Researcher: The target is a MarR family DNA-binding transcriptional regulator from Planifilum: MNPEEQTDGQPREIWRAFWRVNTYLRKIAHKTATDNRLSLPQFFLLVMIGPLESTTQKQLGQMTRFPKSTLSQAVEGLVQAGILDRRPVEENRREMQLTLTDKGKAMYENIRRRKDYANNVFEAAVRTLSEKEQKELLDYLGRIESYLEKALREQGE

The starting design is a 66-residue minibinder: SKNFDPVVKLLIILKYAYQQAGVDPEVFFSGNLPEDTFDRLSDEQKKKFFKGFSDSRRNILRIISQ

Predicted starting complex, target first:
């Protein structure tokens, strides 16, 4: 009898629960993007740039690893919408400096405050657990993480 | 200090992990990635997934700490 076929196949069920949580977070993020008339790549860029005062398109590319055309089209869309300001770097004209406009800053701050923003939904979901349960969950996840880190290191990484 | 949105950071890491495993980023961006996508990956694709996850997380941490 295969252990995964019993109800006590909890490692597999826990694994699937991680993916379900991530699936719902992605769906919530997508809805936030469309509600603000952004593509998902545009939304990701807005939220990644929001805590920065300034960045470059090169740094965004390195950080997100979006395909080049996806990154370029998302930046262009945000510039056309008045959300980003794009200027060449003086020392390197092939490099573009990106800064949120006042509209972009306001949009980012408004998104962050909404109850339906993925971060806020996730925090609300966690707060359905007691403080003790939250601490236990952190401990359990930390134990799993430590084991995985050790396993990766022993594989020569 | 810089407090990046942890959910979006995680989603960008996952996007790259799936991309390294052979999943087209446009499928991820559509919001229609099937729930069982990870389960359907071969063992070789799962190895690429976890390597991509680790690489992306490390890369983001390095950049935002500058």
């Amino acid at each position: 009898m295969n252990p995964e076929e019993q109800t006590d196949g909890q490692p597999r069920e826990i694994w699937r629960a991680f993916w379900r949580v991530n699936t719902y977070l992605r769906k919530i993020a997508h809805k936030t993007a469309t509600d603000n008339r952004l593509s998902l790549p545009q939304f990701f860029l807005l939220v990644m740039i929001g805590p920065l005062e300034s960045t470059t398109q090169k740094q965004l590319g390195q950080m997100t690893r979006f395909p080049k055309s996806t990154l370029s089209q998302a930046v262009e869309g945000l510039v056309q919408a008045g959300i980003l300001d794009r200027r060449p770097v003086e020392e390197n004209r092939r490099e573009m400096q990106l800064t949120l406009t006042d509209k972009g800053k306001a949009m980012y701050e408004n998104i962050r405050r909404r109850k339906d923003y993925a971060n806020n939904v996730f925090e609300a979901a966690v707060r359905t657990l007691s403080e003790k349960e939250q601490k236990e969950l952190l401990d359990y996840l930390g134990r799993i993480e430590s084991y995985l880190e050790k396993a990766l290191r022993e594989q020569g990484e | 200090s810089k407090n990046f949105d942890p959910v979006v950071k995680l989603l960008i890491i996952l996007k790259y992990a799936y991309q390294q495993a052979g999943v087209d980023p446009e499928v991820f961006f559509s919001g229609n990635l099937p729930e069982d996508t990870f389960d359907r990956l071969s063992d070789e694709q799962k190895k690429k997934f976890f390597k991509g996850f680790s690489d992306s997380r490390r890369n983001i941490l390095r950049i935002i700490s500058q």

How does it sit?

Modeller: Every structure and binding verdict here comes from computation, with nothing measured. The binder's first helix lies against the target's Leu25, Phe44, Val47 and Met48. Its second helix meets the target around Pro41 and Arg26, while its third reaches the target's Trp15, Trp19, Gln62 and Met63.

Researcher: The first step is Glu35Asp, in a binder loop, where the glutamate rests against the target's Arg20. What happens?

Modeller: The modelled interaction is essentially unchanged, so the starting design remains the incumbent, our best so far. The aspartate forms a salt bridge with the target's Lys27, perhaps just trading one basic neighbour for another.

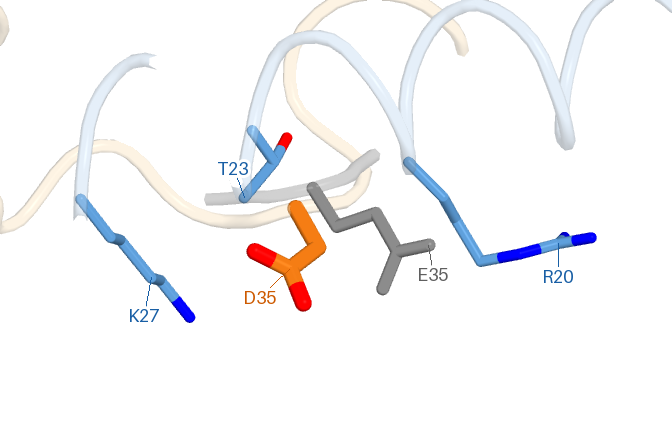
Glu35Asp near Arg20, Thr23 and Lys27, with the old side chain gray, the new one orange and target residues blue. The close-ups each come from a single predicted structure, whose polar contacts are dashed; the text counts only contacts that most of the models share.

Researcher: What about Asn3Asp? This loop asparagine only grazes the target's Pro51.

Modeller: Predicted binding holds level, and the swap is left out. Aspartate is just as distant from Pro51, with no evident partner for its charge.

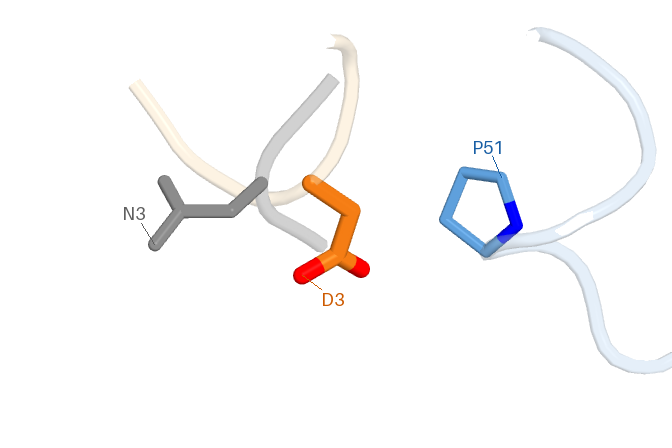
Asn3Asp beside the target's Pro51.

Researcher: Next is Phe29Leu + Glu35Tyr + Phe50Leu. Phe29, in the second helix, contacts the target's Leu40, Pro41, Phe44, Phe66 and Thr70. Glu35 meets target Arg20, and Phe50, in the third helix, meets target Trp15.

Modeller: The modelled interaction gets weaker, so the incumbent stays. Leu29 loses Leu40 and Thr70, Tyr35 still lies against Arg20, and Leu50 leaves Trp15. Thinner packing may be responsible, but no single swap can be blamed.

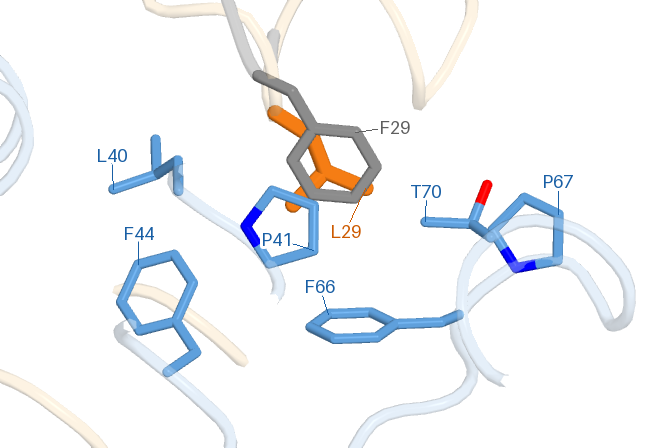
Phe29Leu among the target's Leu40, Pro41, Phe44, Phe66 and Thr70.

Researcher: And Leu33Phe? This loop leucine leans on the target's Arg26 and hydrogen-bonds to it through the backbone.

Modeller: By the model, it is about as likely to bind, and leucine stays. The ring also leans on Arg26. The backbone bond goes, but the binder's Phe28 and Ser30 gain such bonds to that arginine, which may compensate.

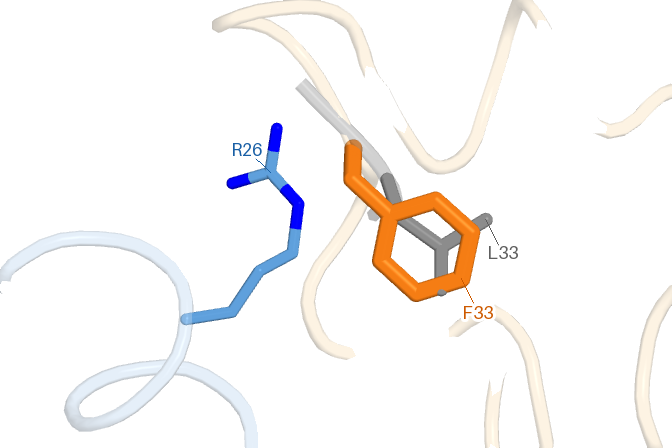
Leu33Phe against the target's Arg26.

Researcher: Asn59 in the third helix hydrogen-bonds to the backbone of the target's Gln62. What does Asn59Gln do?

Modeller: It makes no real difference to predicted binding and is set aside. The longer amide rests against Gln62 without the hydrogen bond, suggesting that bond is dispensable.

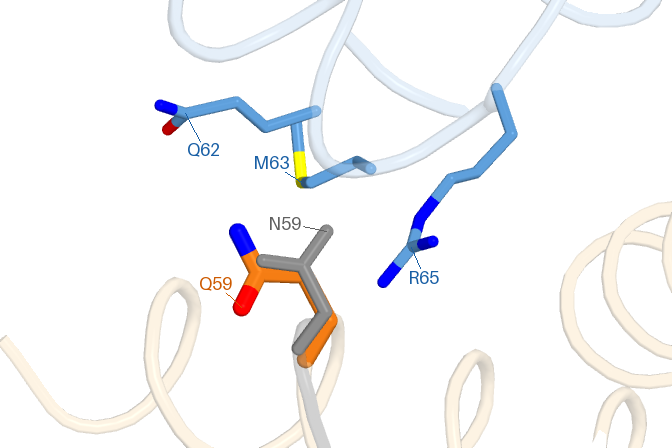
Asn59Gln near the target's Gln62, Met63 and Arg65.

Researcher: How does Phe29Asp fare, replacing the ring that spans the target's Leu40, Pro41, Phe44, Phe66 and Thr70?

Modeller: The modelled interaction gets stronger, making this the new incumbent. Asp29 keeps Pro41 and makes a backbone hydrogen bond to the target's His30, while the binder's Phe28 picks up Leu40. The small residue may let the second helix settle differently, though with so much packing lost, the contacts don't fully explain the gain.

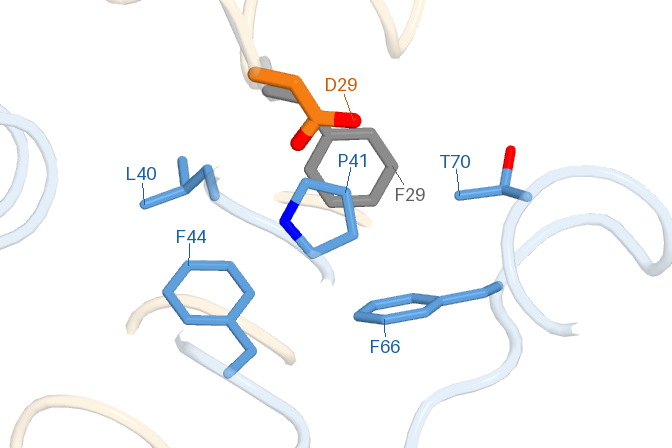
Phe29Asp with the target's Leu40, Pro41, Phe44, Phe66 and Thr70.

Researcher: Now Val7Leu, in the first helix. The valine nestles against the target's Leu25, Ala118 and Asn119.

Modeller: That design is less likely to bind, by the model, so valine stays. Leucine keeps only Ala118, and the binder's Leu14 loses the target's Asn22. The longer side chain probably fits this tight spot poorly.

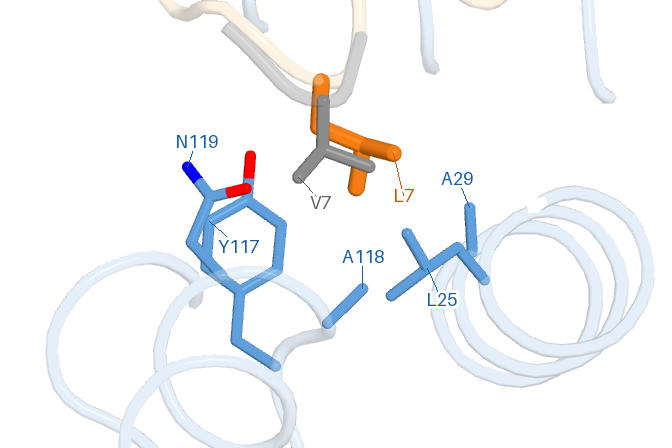
Val7Leu near the target's Leu25, Ala118 and Asn119.

Researcher: Further along that helix, Leu14 touches the target's Trp19 and Asn22. What comes of Leu14Glu?

Modeller: A stronger modelled interaction, and the swap joins Asp29 in the incumbent. Glutamate gives up Trp19 but hydrogen-bonds to Asn22 and forms a salt bridge with the target's Arg26. It likely complements this polar, positive patch better than leucine can.

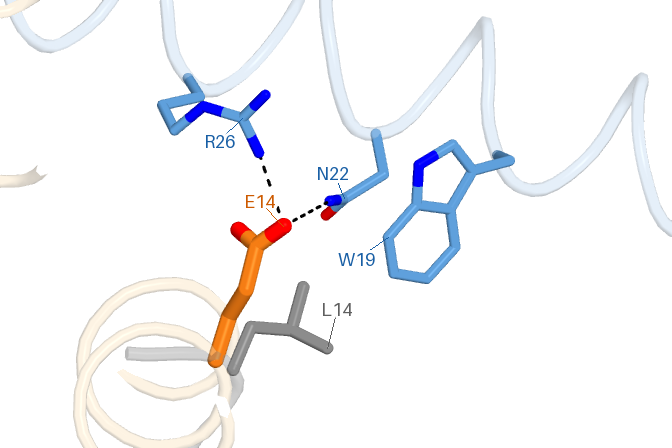
Leu14Glu with the target's Trp19, Asn22 and Arg26.

Researcher: What of Asp5Ser? This loop aspartate touches the target's Val47 and Tyr117, hydrogen-bonding to the tyrosine.

Modeller: Predicted binding is much the same, so the incumbent stands. Serine hydrogen-bonds to the target's Tyr117 and Asn119, so a small hydroxyl seems able to stand in for the acid.

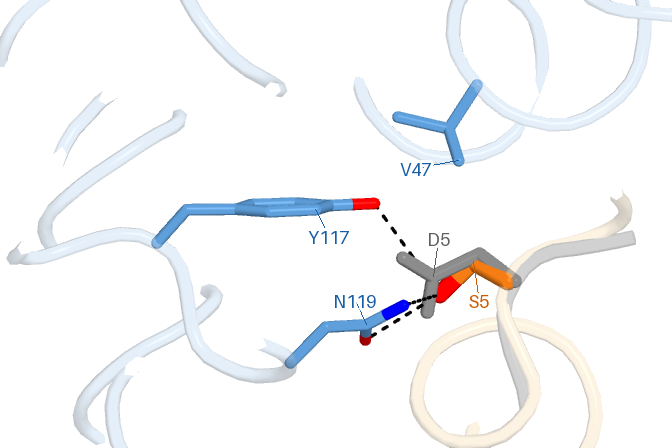
Asp5Ser near the target's Val47, Tyr117 and Asn119.

Researcher: Then Ile63Tyr, in the third helix, where isoleucine lies against the target's Gln62 and Met63?

Modeller: The modelled interaction neither gains nor loses, and isoleucine is retained. Tyrosine keeps those neighbours and adds a hydrogen bond to Gln62, which may be worth little where water competes.

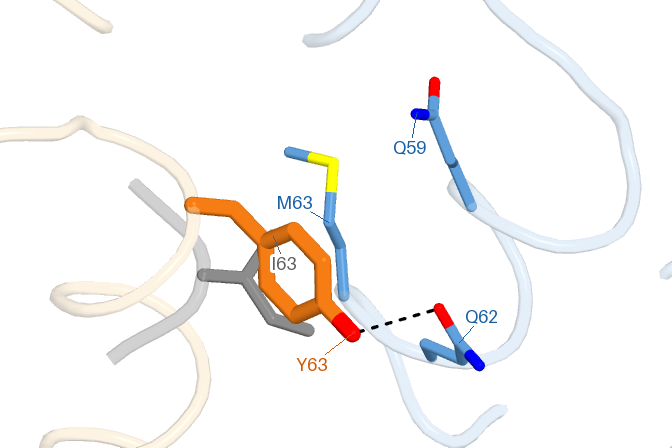
Ile63Tyr beside the target's Gln59, Gln62 and Met63.

Researcher: What does Phe50Leu do alone? The ring sits against the target's Trp15.

Modeller: By the model, the chance of binding is about the same, and the incumbent holds. Leucine has no lasting target contact, so this aromatic pairing appears to contribute little.

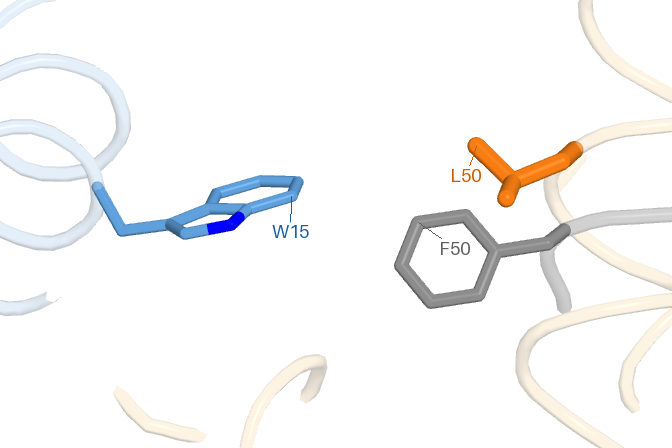
Phe50Leu near the target's Trp15.

Researcher: Its neighbour Phe49 sits against the target's Trp19. How about Phe49Asn?

Modeller: The modelled interaction gets far weaker, so phenylalanine stays. Asparagine finds no stable partner, the binder shifts, and its hydrogen bonds to the target's Arg65 and Gln62 disappear. The ring probably anchors the pose in a way a small polar amide cannot.

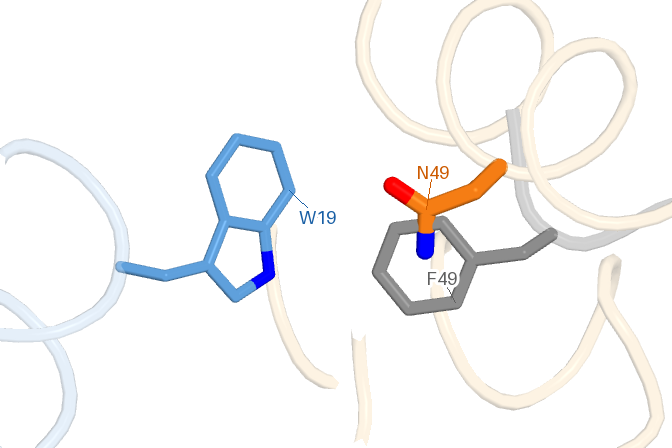
Phe49Asn near the target's Trp19.

Researcher: Consider Lys15Thr + Asp29Ile + Leu33Tyr. Lys15, in the first helix, touches the target's Phe66, while Asp29 touches target Pro41 and Leu33 target Arg26.

Modeller: This one is much less likely to bind, by the model, and is dropped. Thr15 leaves Phe66 and hydrogen-bonds to Arg26, Ile29 moves to the target's Thr70, and Tyr33 stays on Arg26. The binder's Phe28 loses the target's Leu40 and Phe44. That disrupted packing may matter, but the swaps' effects can't be separated.

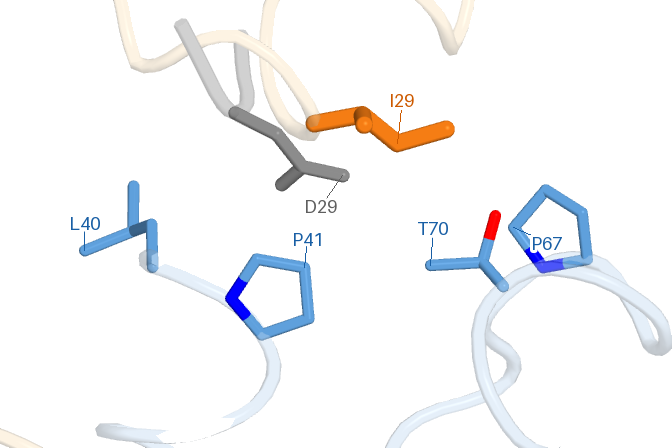
Asp29Ile among the target's Leu40, Pro41, Pro67 and Thr70.

Researcher: And Lys2Gln + Lys15Arg + Gly31Trp? Lys2 and Gly31 are in loops, the first touching the target's Leu52 and the second skimming its His30. Lys15 rests on target Phe66.

Modeller: A much weaker modelled interaction leaves the incumbent in place. Gln2 loses contact, Arg15 keeps Phe66, and Trp31 lies against the target's Lys27 and His30. The binder's Glu14 loses its salt bridge to Arg26, and its Ser30 loses the bond to His30. Those losses plausibly outweigh the added packing, though the swap responsible is unknown.

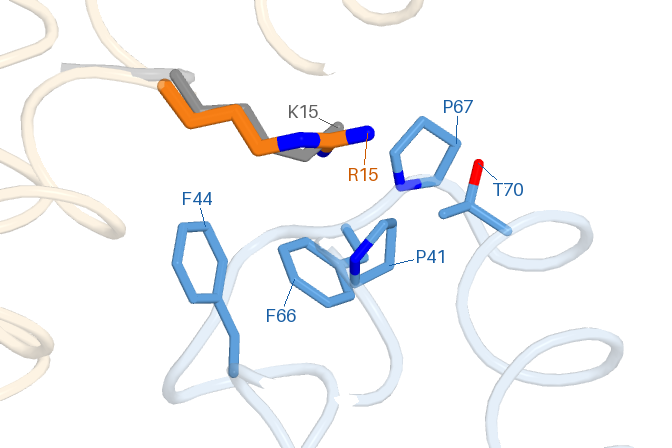
Lys15Arg near the target's Pro41, Phe44 and Phe66.

Researcher: What about Asn3Asp + Asp5Ser + Asp55Ser? Asn3 brushes the target's Pro51, Asp5 meets its Val47 and Tyr117, and Asp55, in the third helix, hardly reaches its Arg65.

Modeller: The design is more likely to bind, by the model, and all three swaps enter the incumbent. Asp3 still brushes Pro51, Ser5 hydrogen-bonds to the target's Asn119, and Ser55 to Arg65. The binder's Ile60 also gains the target's Met63. The first two swaps were neutral singly, which makes Ser55 a candidate, but it is never tested alone and the gain may need the combination.

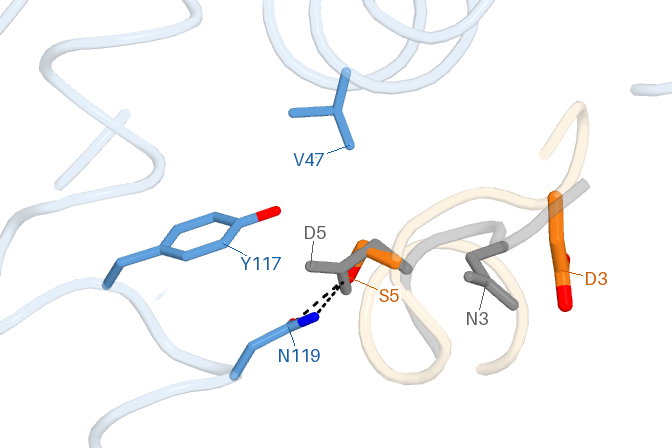
Asp5Ser and Asn3Asp, with the target's Val47, Tyr117 and Asn119.

Researcher: How does Leu10Thr + Tyr16Gln + Phe50Met do? In the first helix, Leu10 grazes the target's Asn22 and Tyr16 lies against its Arg65. Phe50 meets target Trp15.

Modeller: The modelled interaction weakens, and the swaps are discarded. Each new residue keeps its predecessor's partner, so the contacts don't explain the decline. Losing aromatic surface or helix stability is possible, but neither is established.

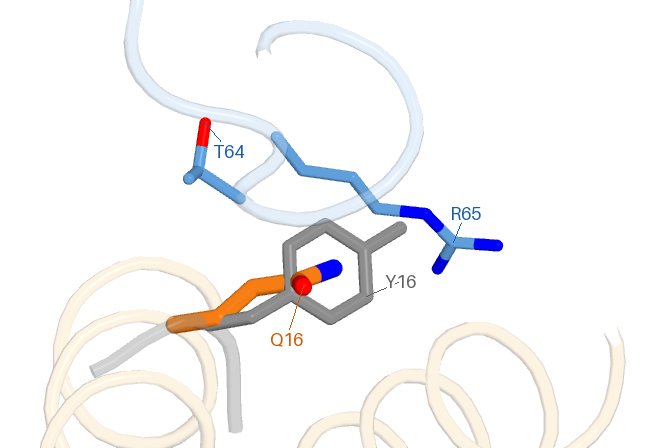
Tyr16Gln beside the target's Thr64 and Arg65.

Researcher: Which design is best overall?

Modeller: The one carrying Asn3Asp + Asp5Ser + Leu14Glu + Phe29Asp + Asp55Ser. Its modelled interaction is far stronger than the starting design's, and the interface is confidently predicted. Its sequence is: SKDFSPVVKLLIIEKYAYQQAGVDPEVFDSGNLPEDTFDRLSDEQKKKFFKGFSSSRRNILRIISQ

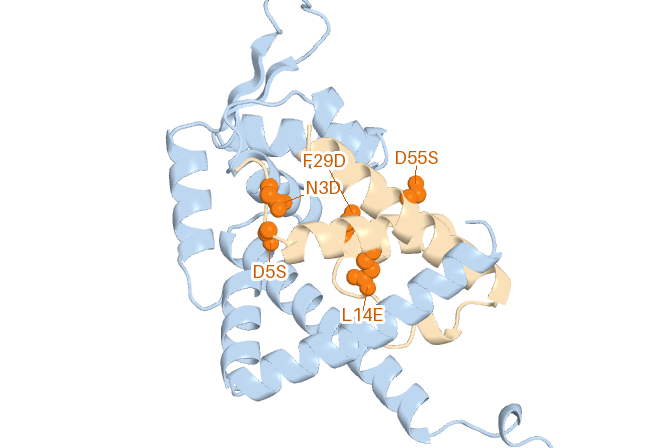
The whole final complex, with the target pale blue, the binder pale orange and side chains that differ from the start as orange spheres.

Researcher: So what does this target want from a binder?

Modeller: The predictions favor a hydrophobic core with well-placed polar partners around it. On the binder, Val8, Leu11, Ile12 and Phe28 cover the target's surface around Phe44, although none of them is varied here. Position 7 favors compact valine against target Leu25 and Ala118, and position 49 an aromatic ring against target Trp19.

Among the polar choices, the predictions favor glutamate at binder position 14, facing target Asn22 and Arg26, and aspartate over phenylalanine at 29, beside target Pro41. Serines at 5 and 55 bond to target Asn119 and Arg65, but their benefit appears only in the combination with Asp3. Binder positions 3, 33, 35, 50, 59 and 63 tolerate the single swaps tried, and new contacts there bring no predicted gain by themselves.

The predictions argue against leucine at binder position 7 and a small polar residue at 49. More tentatively, they argue against combinations that pull the binder's Phe28 off the target's Leu40 and Phe44, or break the salt bridge between its Glu14 and the target's Arg26.